The starting design was a 64-residue minibinder of three helices, modelled against a TetR/AcrR family transcriptional regulator from Streptomycetaceae. Its first helix lay along a largely hydrophobic face of the target, with the other two making contact on either side.

Target: MNREINMQDLHSEEREAEPSPRFGPALRSRARVLEAAQEAFASEGLGIPLDEIARRAGVGSGTIYRHFTSKEALFETIVLGRLEQLADQAEKLADSDDPAAAFFQFLSLTIEEGSVRRDMVDALAGEDVDASAAVPRTRRRLRRGIGKLLFNTQQAGAVRDDISVADLMALITGLILARNHNDGGAAVPQRVLSVVRDGLRHGCANNVTAVPPVRPDGTDRGEQ

Starting design: SYAALWMIMFMYIRLNEEELRPFLDYEEGYLKRKLKEAKEEGDKKKIKDAREALKLIKIIRGKM

Computed backbone of the complex, before any changes:
């Protein structure tokens, strides 16, 4: 008798052929809000009203405020999702049996901008996480993973051993700034990425004395 | 466009405070120049975009 009752319950839920929405309607609403917000912020910026995000997500205004007390809290949650995604990738690649390939793969992932992935949105929807507290912890986790990744590839002899994580982050940030400021709006050209990869390789640190560069502004003091 | 917002966010999520501050200072100066240019051109979309990016920088500085 108990087994027959249990089978009837399971059969009823199996007939819908979907995750049990009756057990998690709030989580599905939260996931829809996160997805809509990410798209809206990317296309329209932070000026979009929270109520408009609710409308696009197909949820009531009261429902969105139950999940997010403010637009800033919503934005911070999306930031955490991206940070967790990057930290996970750094940790995964740091365990690779091919450190050089893993390092350059992570470099490419970091340079590419992107939205929080759908599977990360679903994970965030299932967690009641204080994003303001979690961001610094996850950033530390990310930087530890990057440190391991860089160290492993330096030890393998694939990347020059005179750069730090801070140097690497400055290089990546400079590339992203240059891409963003270019009126063409284009991705970083493959030629530029190739120069960056070549400069990171082991052995490129030992340059001979070079001819002094010509300064663009023609300053007399910059000749060398 | 909104690429500036995502670029600022990626700096925030990756950089420690000491690393982040110089990049925010640089980007703020750049955005203020672009805002002035956009106002002179009367380009409302560029004005809005620059103002939103500057607002995000202010929010991030408040969290540092």
């Amino acid at each position: 008798m108990n087994r027959e009752i249990n089978m009837q319950d399971l059969h009823s839920e199996e007939r819908e052929a979907e995750p049990s929405p009756r057990f998690g309607p709030a989580l599905r609403s939260r996931a829809r809000v996160l997805e809509a917000a990410q798209e809206a912020f990317a296309s329209e910026g932070l000026g979009i009203p929270l109520d408009e995000i609710a409308r696009r997500a197909g949820v009531g205004s009261g429902t969105i405020y139950r999940h997010f007390t403010s637009k800033e809290a919503l934005f911070e949650t999306i930031v955490l999702g991206r940070l967790e995604q990057l930290a996970d990738q750094a940790e995964k690649l740091a365990d690779s049996d091919d450190p050089a390939a893993a390092f350059f793969q992570f470099l490419s992932l970091t340079i590419e901008e992107g939205s929080v992935r759908r599977d990360m949105v679903d994970a965030l929807a299932g967690e009641d996480v204080d994003a303001s507290a979690a961001v610094p912890r996850t950033r530390r986790r990310l930087r530890r993973g990057i440190g391991k990744l860089l160290f492993n590839t330096q030890q393998a002899g694939a990347v020059r051993d005179d750069i730090s994580v801070a140097d690497l982050m400055a290089l990546i940030t400079g590339l992203i700034l240059a891409r963003n400021h270019n009126d063409g709006g284009a991705a970083v050209p493959q030629r530029v990425l190739s120069v960056v990869r070549d400069g990171l390789r082991h052995g490129c640190a030992n340059n001979v004395t070079a001819v002094p560069p010509v300064r663009p502004d023609g300053t007399d003091r910059g000749e060398q | 466009s909104y690429a500036a917002l995502w670029m600022i966010m990626f700096m925030y999520i990756r950089l420690n405070e000491e690393e982040l501050r110089p990049f925010l200072d640089y980007e703020e100066g750049y955005l203020k120049r672009k805002l002035k240019e956009a106002k002179e051109e009367g380009d409302k979309k560029k004005i809005k975009d620059a103002r939103e990016a500057l607002k995000l920088i202010k929010i991030i500085r408040g969290k540092m």

The structures and binding outcomes described here were all computed, and none was measured.

On helix 1, the binder's Trp6, Met9 and Ile13 lay against target residues including Ile78, Phe75, Val79 and Leu83, while its Met7 and Met11 met the stretch from Thr173 to Asn180. Helix 2 ran from the target's Arg143 to His181, and helix 3 reached Gly47, Phe75 and Glu76. Each mutant was built on the running best, initially this design, and compared with it.

The double mutant F23M+Y30E was predicted to bind far more weakly. On helix 2, the binder's Phe23 had covered the target's Thr173 and Leu177, and its Tyr30 had leaned on His181. The mutant could not be placed reliably. Losing two aromatic surfaces may have been the cause, but their shares could not be separated.

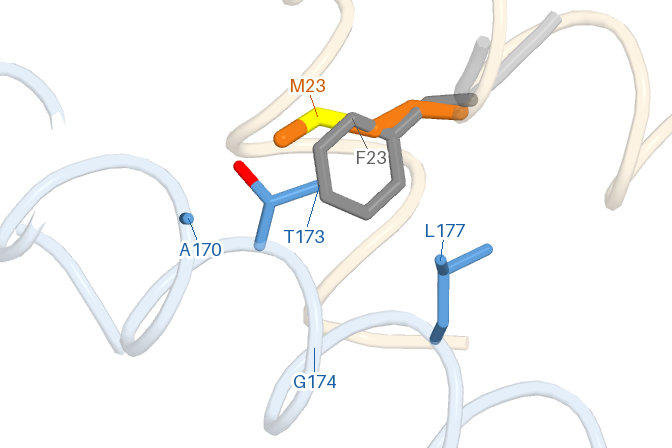
F23M overlaid on the earlier pose near Thr173 and Leu177, with the old side chain gray, the new one orange and target residues blue. The close-ups each come from a single predicted structure, whose polar contacts are dashed; the text follows the consensus of the predictions, so the two can differ.

With L15Y, predicted affinity was lower. The binder's Leu15, in the loop after helix 1, had touched the target's Met169. No dependable pose emerged with tyrosine, whose larger, polar-tipped ring may have fitted this spot poorly.

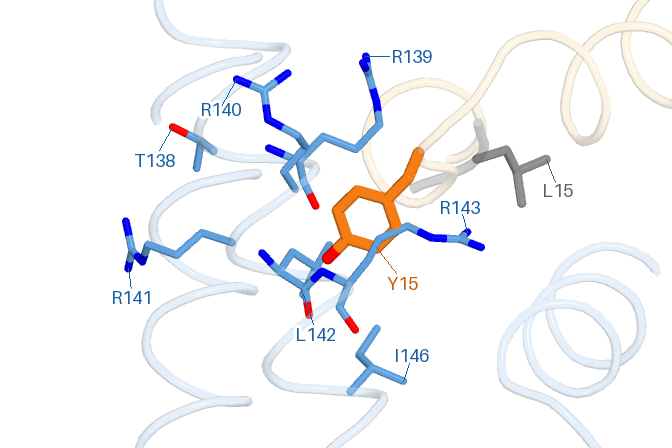
L15Y overlaid on the earlier pose, near the target's Arg139, Leu142 and Arg143.

E19R was predicted to weaken binding greatly. Glu19, on the binder's helix 2, had formed a salt bridge with the target's Arg143. The mutant's placement was uncertain, but reversing the charge presumably turned attraction into repulsion.

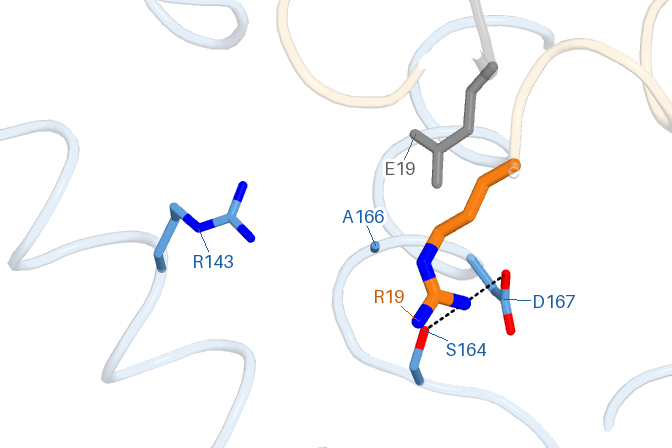
E19R with the target's Arg143, Ala166 and Asp167.

L15V proved far inferior by the score, and its pose was unresolved. Valine is shorter than leucine and branches nearer the backbone, so it may have fallen short of the target's Met169. With tyrosine also faring poorly, this loop position seemed to need leucine's particular size and shape.

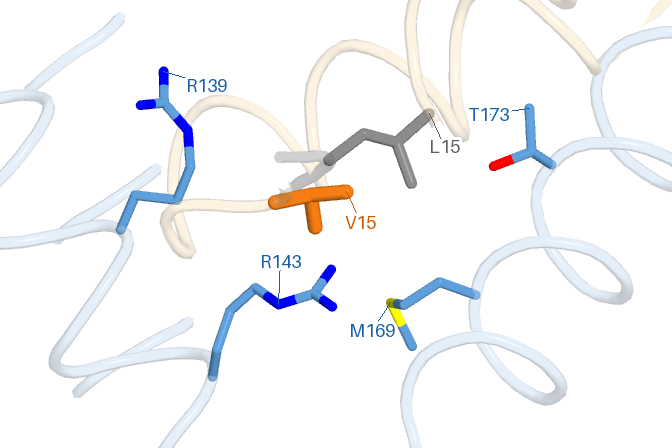
L15V set on the earlier pose, with the target's Arg139, Arg143, Met169 and Thr173.

For F23L, the prediction was weaker binding. Leucine kept the contact with the target's Thr173 but lost the one phenylalanine had made with Leu177. The binder's Tyr26 also left Leu177, and its Asn16 left Arg143. The broader ring apparently helped seat helix 2.

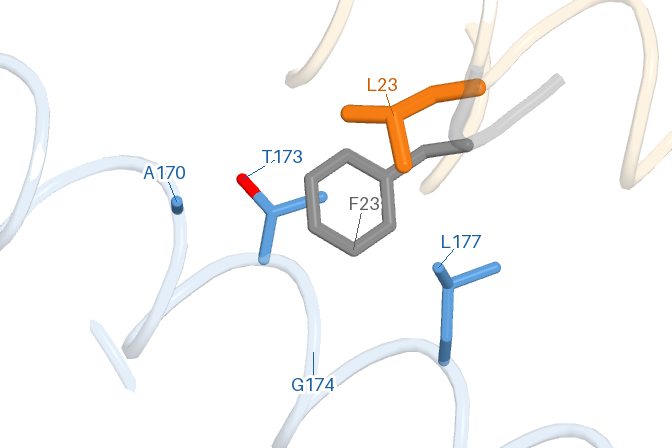
F23L beside the target's Thr173, Gly174 and Leu177.

Predicted affinity was much lower with Y30D. The binder's tyrosine had rested on the target's His181, and the aspartate mutant had no well-defined pose. A short acid probably could not replace the ring's surface, which may also have mattered in F23M+Y30E.

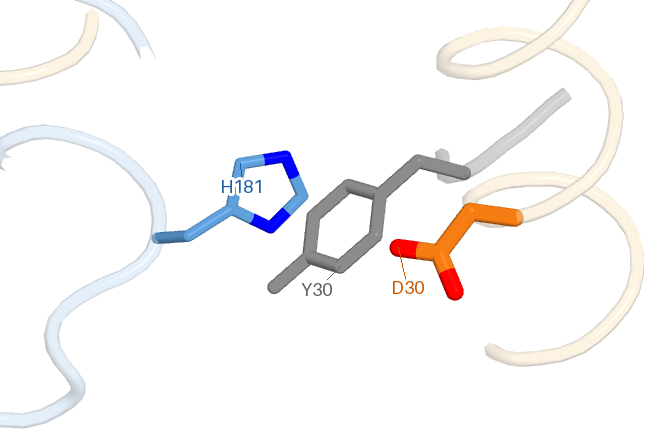
Y30D and the target's His181.

E27Q was predicted to bind much more weakly. Glu27, on the binder's helix 2, had hydrogen bonded to the target's His181. Glutamine is similar in size and can also hydrogen bond, yet the complex could no longer be modelled with confidence. This suggested that the negative charge mattered.

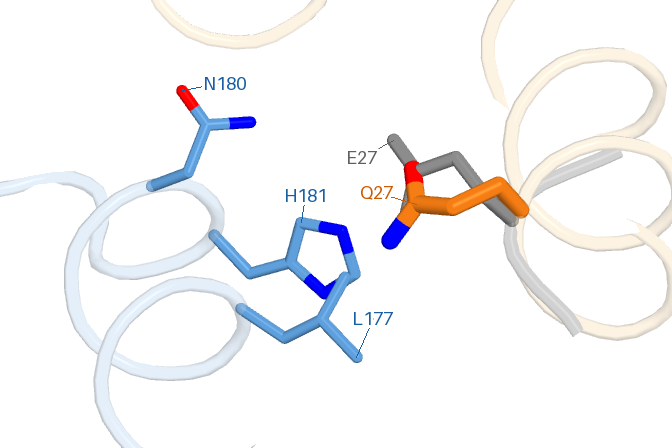
E27Q superposed on the earlier pose, near the target's Leu177, Asn180 and His181.

M11T was inferior by the score. Met11 had extended from the binder's helix 1 to the target's Thr173, and the mutant's position was unclear. Threonine is shorter, more polar and less at home in a helix, and any of these could have contributed.

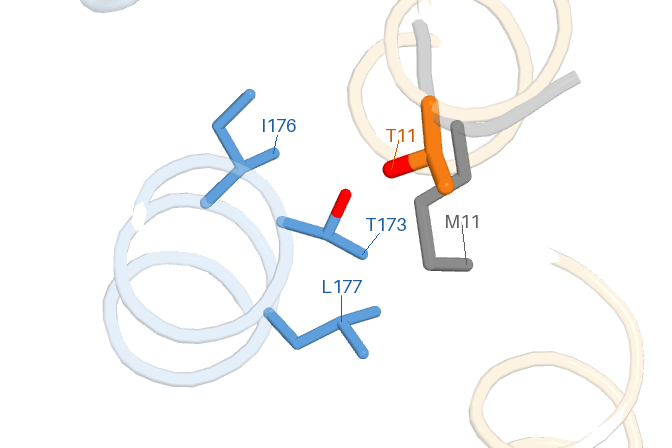
M11T facing the target's Thr173, Ile176 and Leu177.

I13E lowered predicted affinity sharply. The binder's Ile13 had nestled against the target's Val79 and Leu83. No trustworthy pose was found with glutamate, which would probably have had to shed water to bury its charge against these nonpolar residues. The starting design remained the running best.

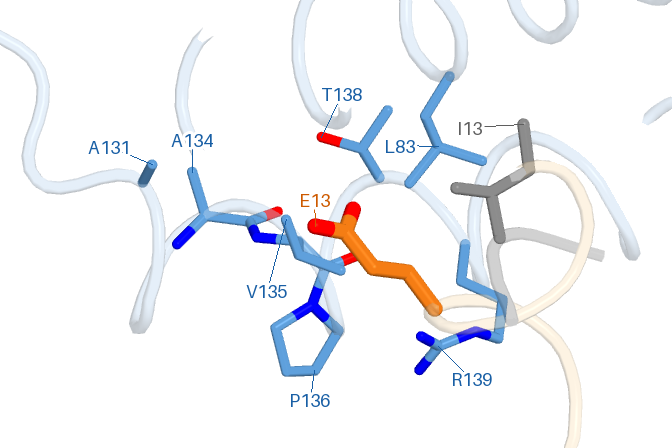
I13E overlaid on the earlier pose, among the target's Leu83, Val135 and Arg139.

A3G was predicted to strengthen binding and became the running best. Both alanine and glycine, near the start of helix 1, only grazed the target's Asn180. Elsewhere, the binder's Trp6 moved from Ala42 to Val79, its Arg14 left Thr110, and its Leu56 left Phe75. The helix may have settled differently, but the contacts did not clearly explain the gain.

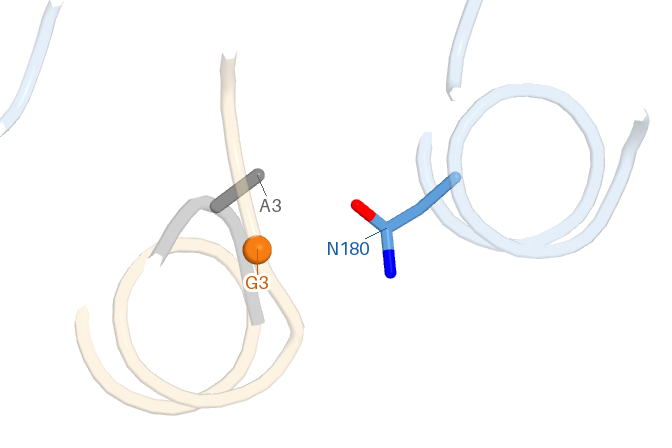
A3G near the target's Asn180, with the old binder laid onto the new pose.

On the Gly3 design, M9R+E19K gave far lower predicted affinity and no reliable pose. The binder's Met9 had lain across the target's Phe75, Glu76 and Val79, and its Glu19 had paired with Arg143. Lysine plausibly repeated the repulsion suspected for E19R, while arginine brought charge to a partly nonpolar patch. Neither edit could be blamed alone.

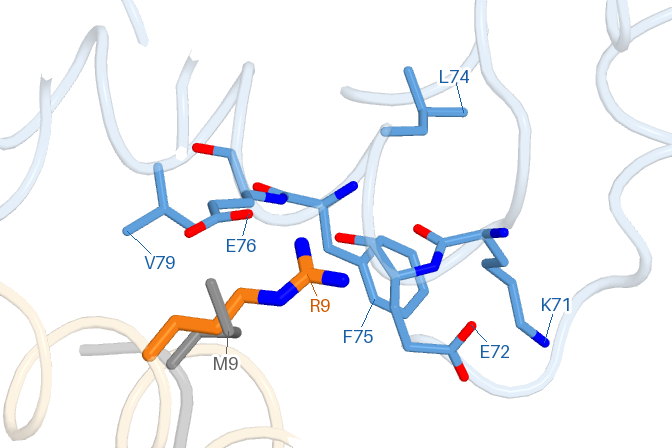
M9R set on the earlier pose, by the target's Phe75, Glu76 and Val79.

N16Y+F23L was far inferior by the score. The binder's loop residue Asn16 had touched the target's Arg143, and its Phe23 had spanned Thr173 and Leu177. The new arrangement was uncertain. F23L had already been unfavorable alone, so the tyrosine's own effect remained unknown.

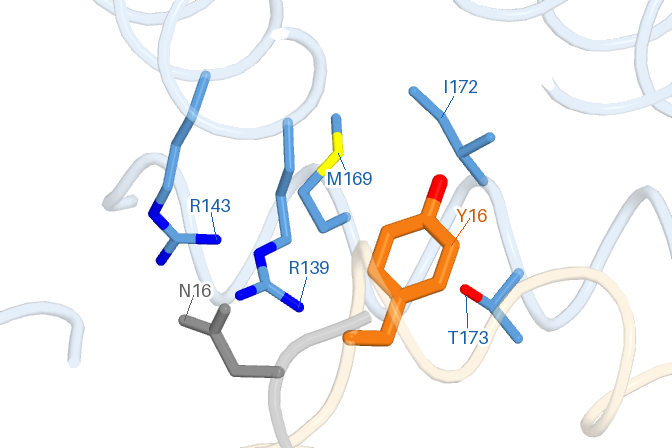
N16Y with the target's Arg139, Arg143 and Met169.

M9I was predicted to weaken binding substantially. Methionine had stretched from helix 1 across the target's Phe75, Glu76 and Val79, whereas the isoleucine mutant could not be positioned with any certainty. Being hydrophobic was evidently not enough, and the site may have needed a chain both flexible and uncharged.

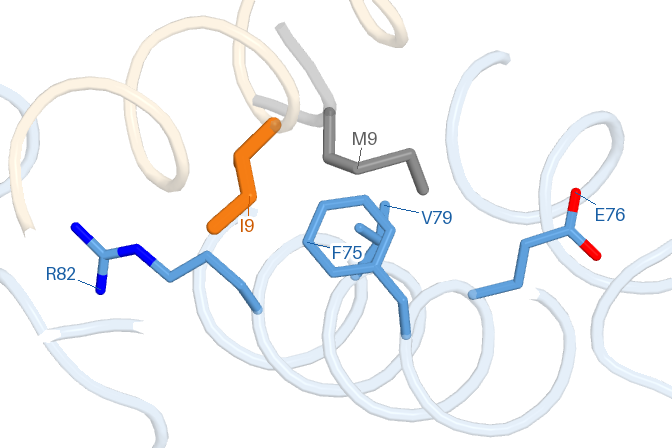
M9I beside the target's Phe75, Glu76, Val79 and Arg82.

With E27H, predicted affinity was far lower and the pose was in doubt. The binder again gave up the glutamate that had hydrogen bonded to the target's His181. Histidine, like glutamine, is polar but lacks a negative charge, which supported the inference that an acid suited this position.

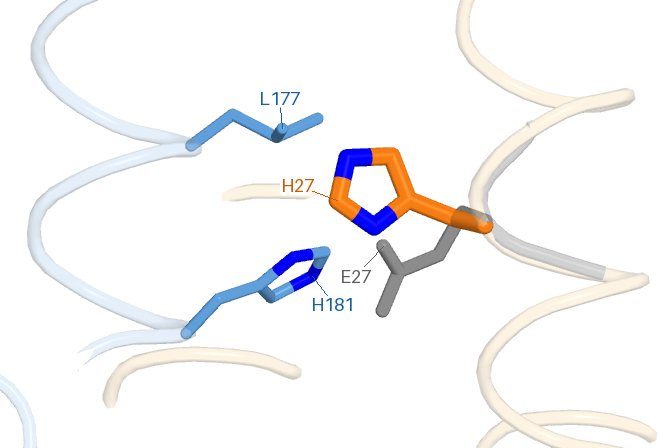
E27H superposed on the earlier pose, next to the target's Leu177 and His181.

Y2H+L5W was predicted to bind far more weakly. In the running best, the binder's Tyr2 had touched the target's Glu113, and its Leu5 had fitted against Leu46 and Phe75. No convincing pose remained. Tryptophan may have crowded the site or histidine offered too little surface, but neither was tried separately.

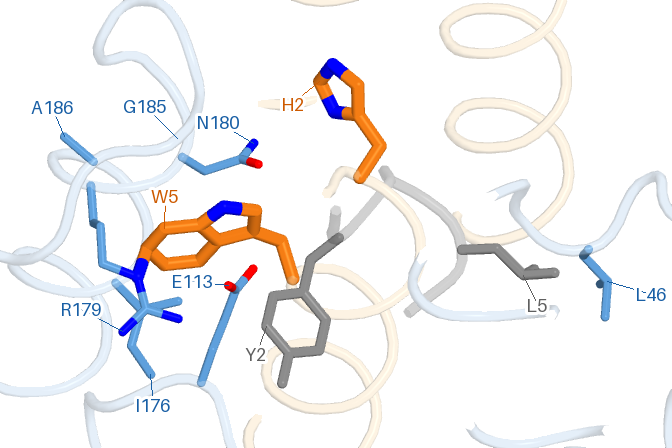
Y2H+L5W with target residues including Leu46, Glu113 and Asn180.

N16E+I59W gave much higher predicted affinity and became the running best, with Gly3 retained. In the binder's loop, Glu16 kept asparagine's contact with the target's Arg143 and added a salt bridge. On helix 3, Ile59 had touched only the target's Glu72, whereas tryptophan also covered Ala73 and Glu76. Charge pairing and broader coverage were both plausible contributors, and neither was isolated. The binder's Tyr2 also gained Phe41 and Phe75, its Trp6 replaced Phe10 against Arg82, and its Arg14 lost a backbone hydrogen bond to Arg143.

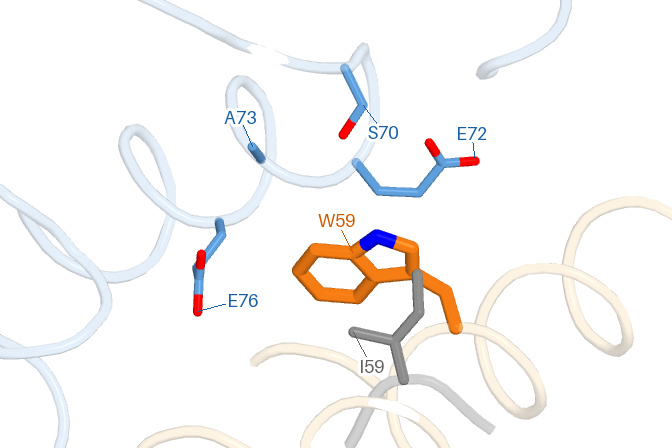
I59W with the target's Ser70, Glu72, Ala73 and Glu76.

R14L was predicted to bind more tightly and was carried forward. At the end of helix 1, arginine had lain against the target's Leu83, Leu142 and Met169 and hydrogen bonded to Thr173. Leucine kept only Leu142 and Met169, so the benefit may have come from removing a charge from nonpolar surroundings. The binder's Met11 shifted from Leu177 to Ile176, its Glu19 reached Met169, and its Tyr26 regained Leu177. Its Trp6 left Gly114, and its Tyr12 lost a hydrogen bond to Glu76.

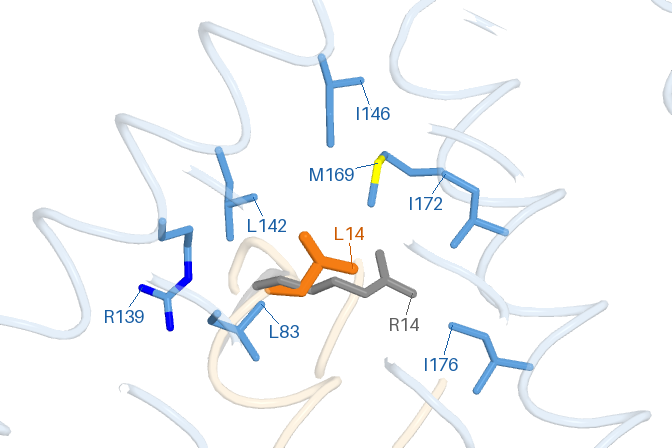
R14L among the target's Leu83, Leu142, Ile146 and Met169.

The best design overall thus carried A3G+R14L+N16E+I59W. It was far superior to the start by the score, with a confidently modelled interface, although Glu16 was no longer among its contacting residues.

Final design: SYGALWMIMFMYILLEEEELRPFLDYEEGYLKRKLKEAKEEGDKKKIKDAREALKLIKWIRGKM

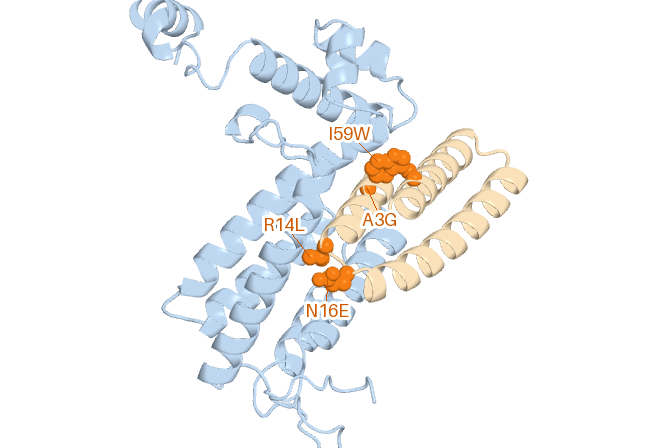
The final complex, with the target pale blue, the binder pale orange and side chains that differ from the start as orange spheres.

The predictions favored a hydrophobic helix 1 with closely matched shapes. That meant a flexible methionine at binder position 9 over the target's Phe75 and Val79, a long nonpolar chain at 11 against Thr173 and Ile176, isoleucine at 13 by Val79 and Leu83, and leucine at 14 by Leu142 and Met169. Leucine was also preferred at 15, and glycine at 3 for unclear reasons. The binder's Trp6, Met7 and Phe10 made broad contacts but were never varied.

On helix 2, the predictions favored aromatic rings at 23 and 30, against the target's Leu177 and His181, and acids at 19 and 27, facing Arg143 and His181. Glutamate at 16 and tryptophan at 59, the latter over the target's Glu72, Ala73 and Glu76, were supported only as a pair. The changes to avoid, by these predictions, were positive charge opposite Arg143, charge in the nonpolar patches, loss of the acid at 27, and smaller or more awkwardly branched side chains at binder positions 9, 11, 15, 23 and 30.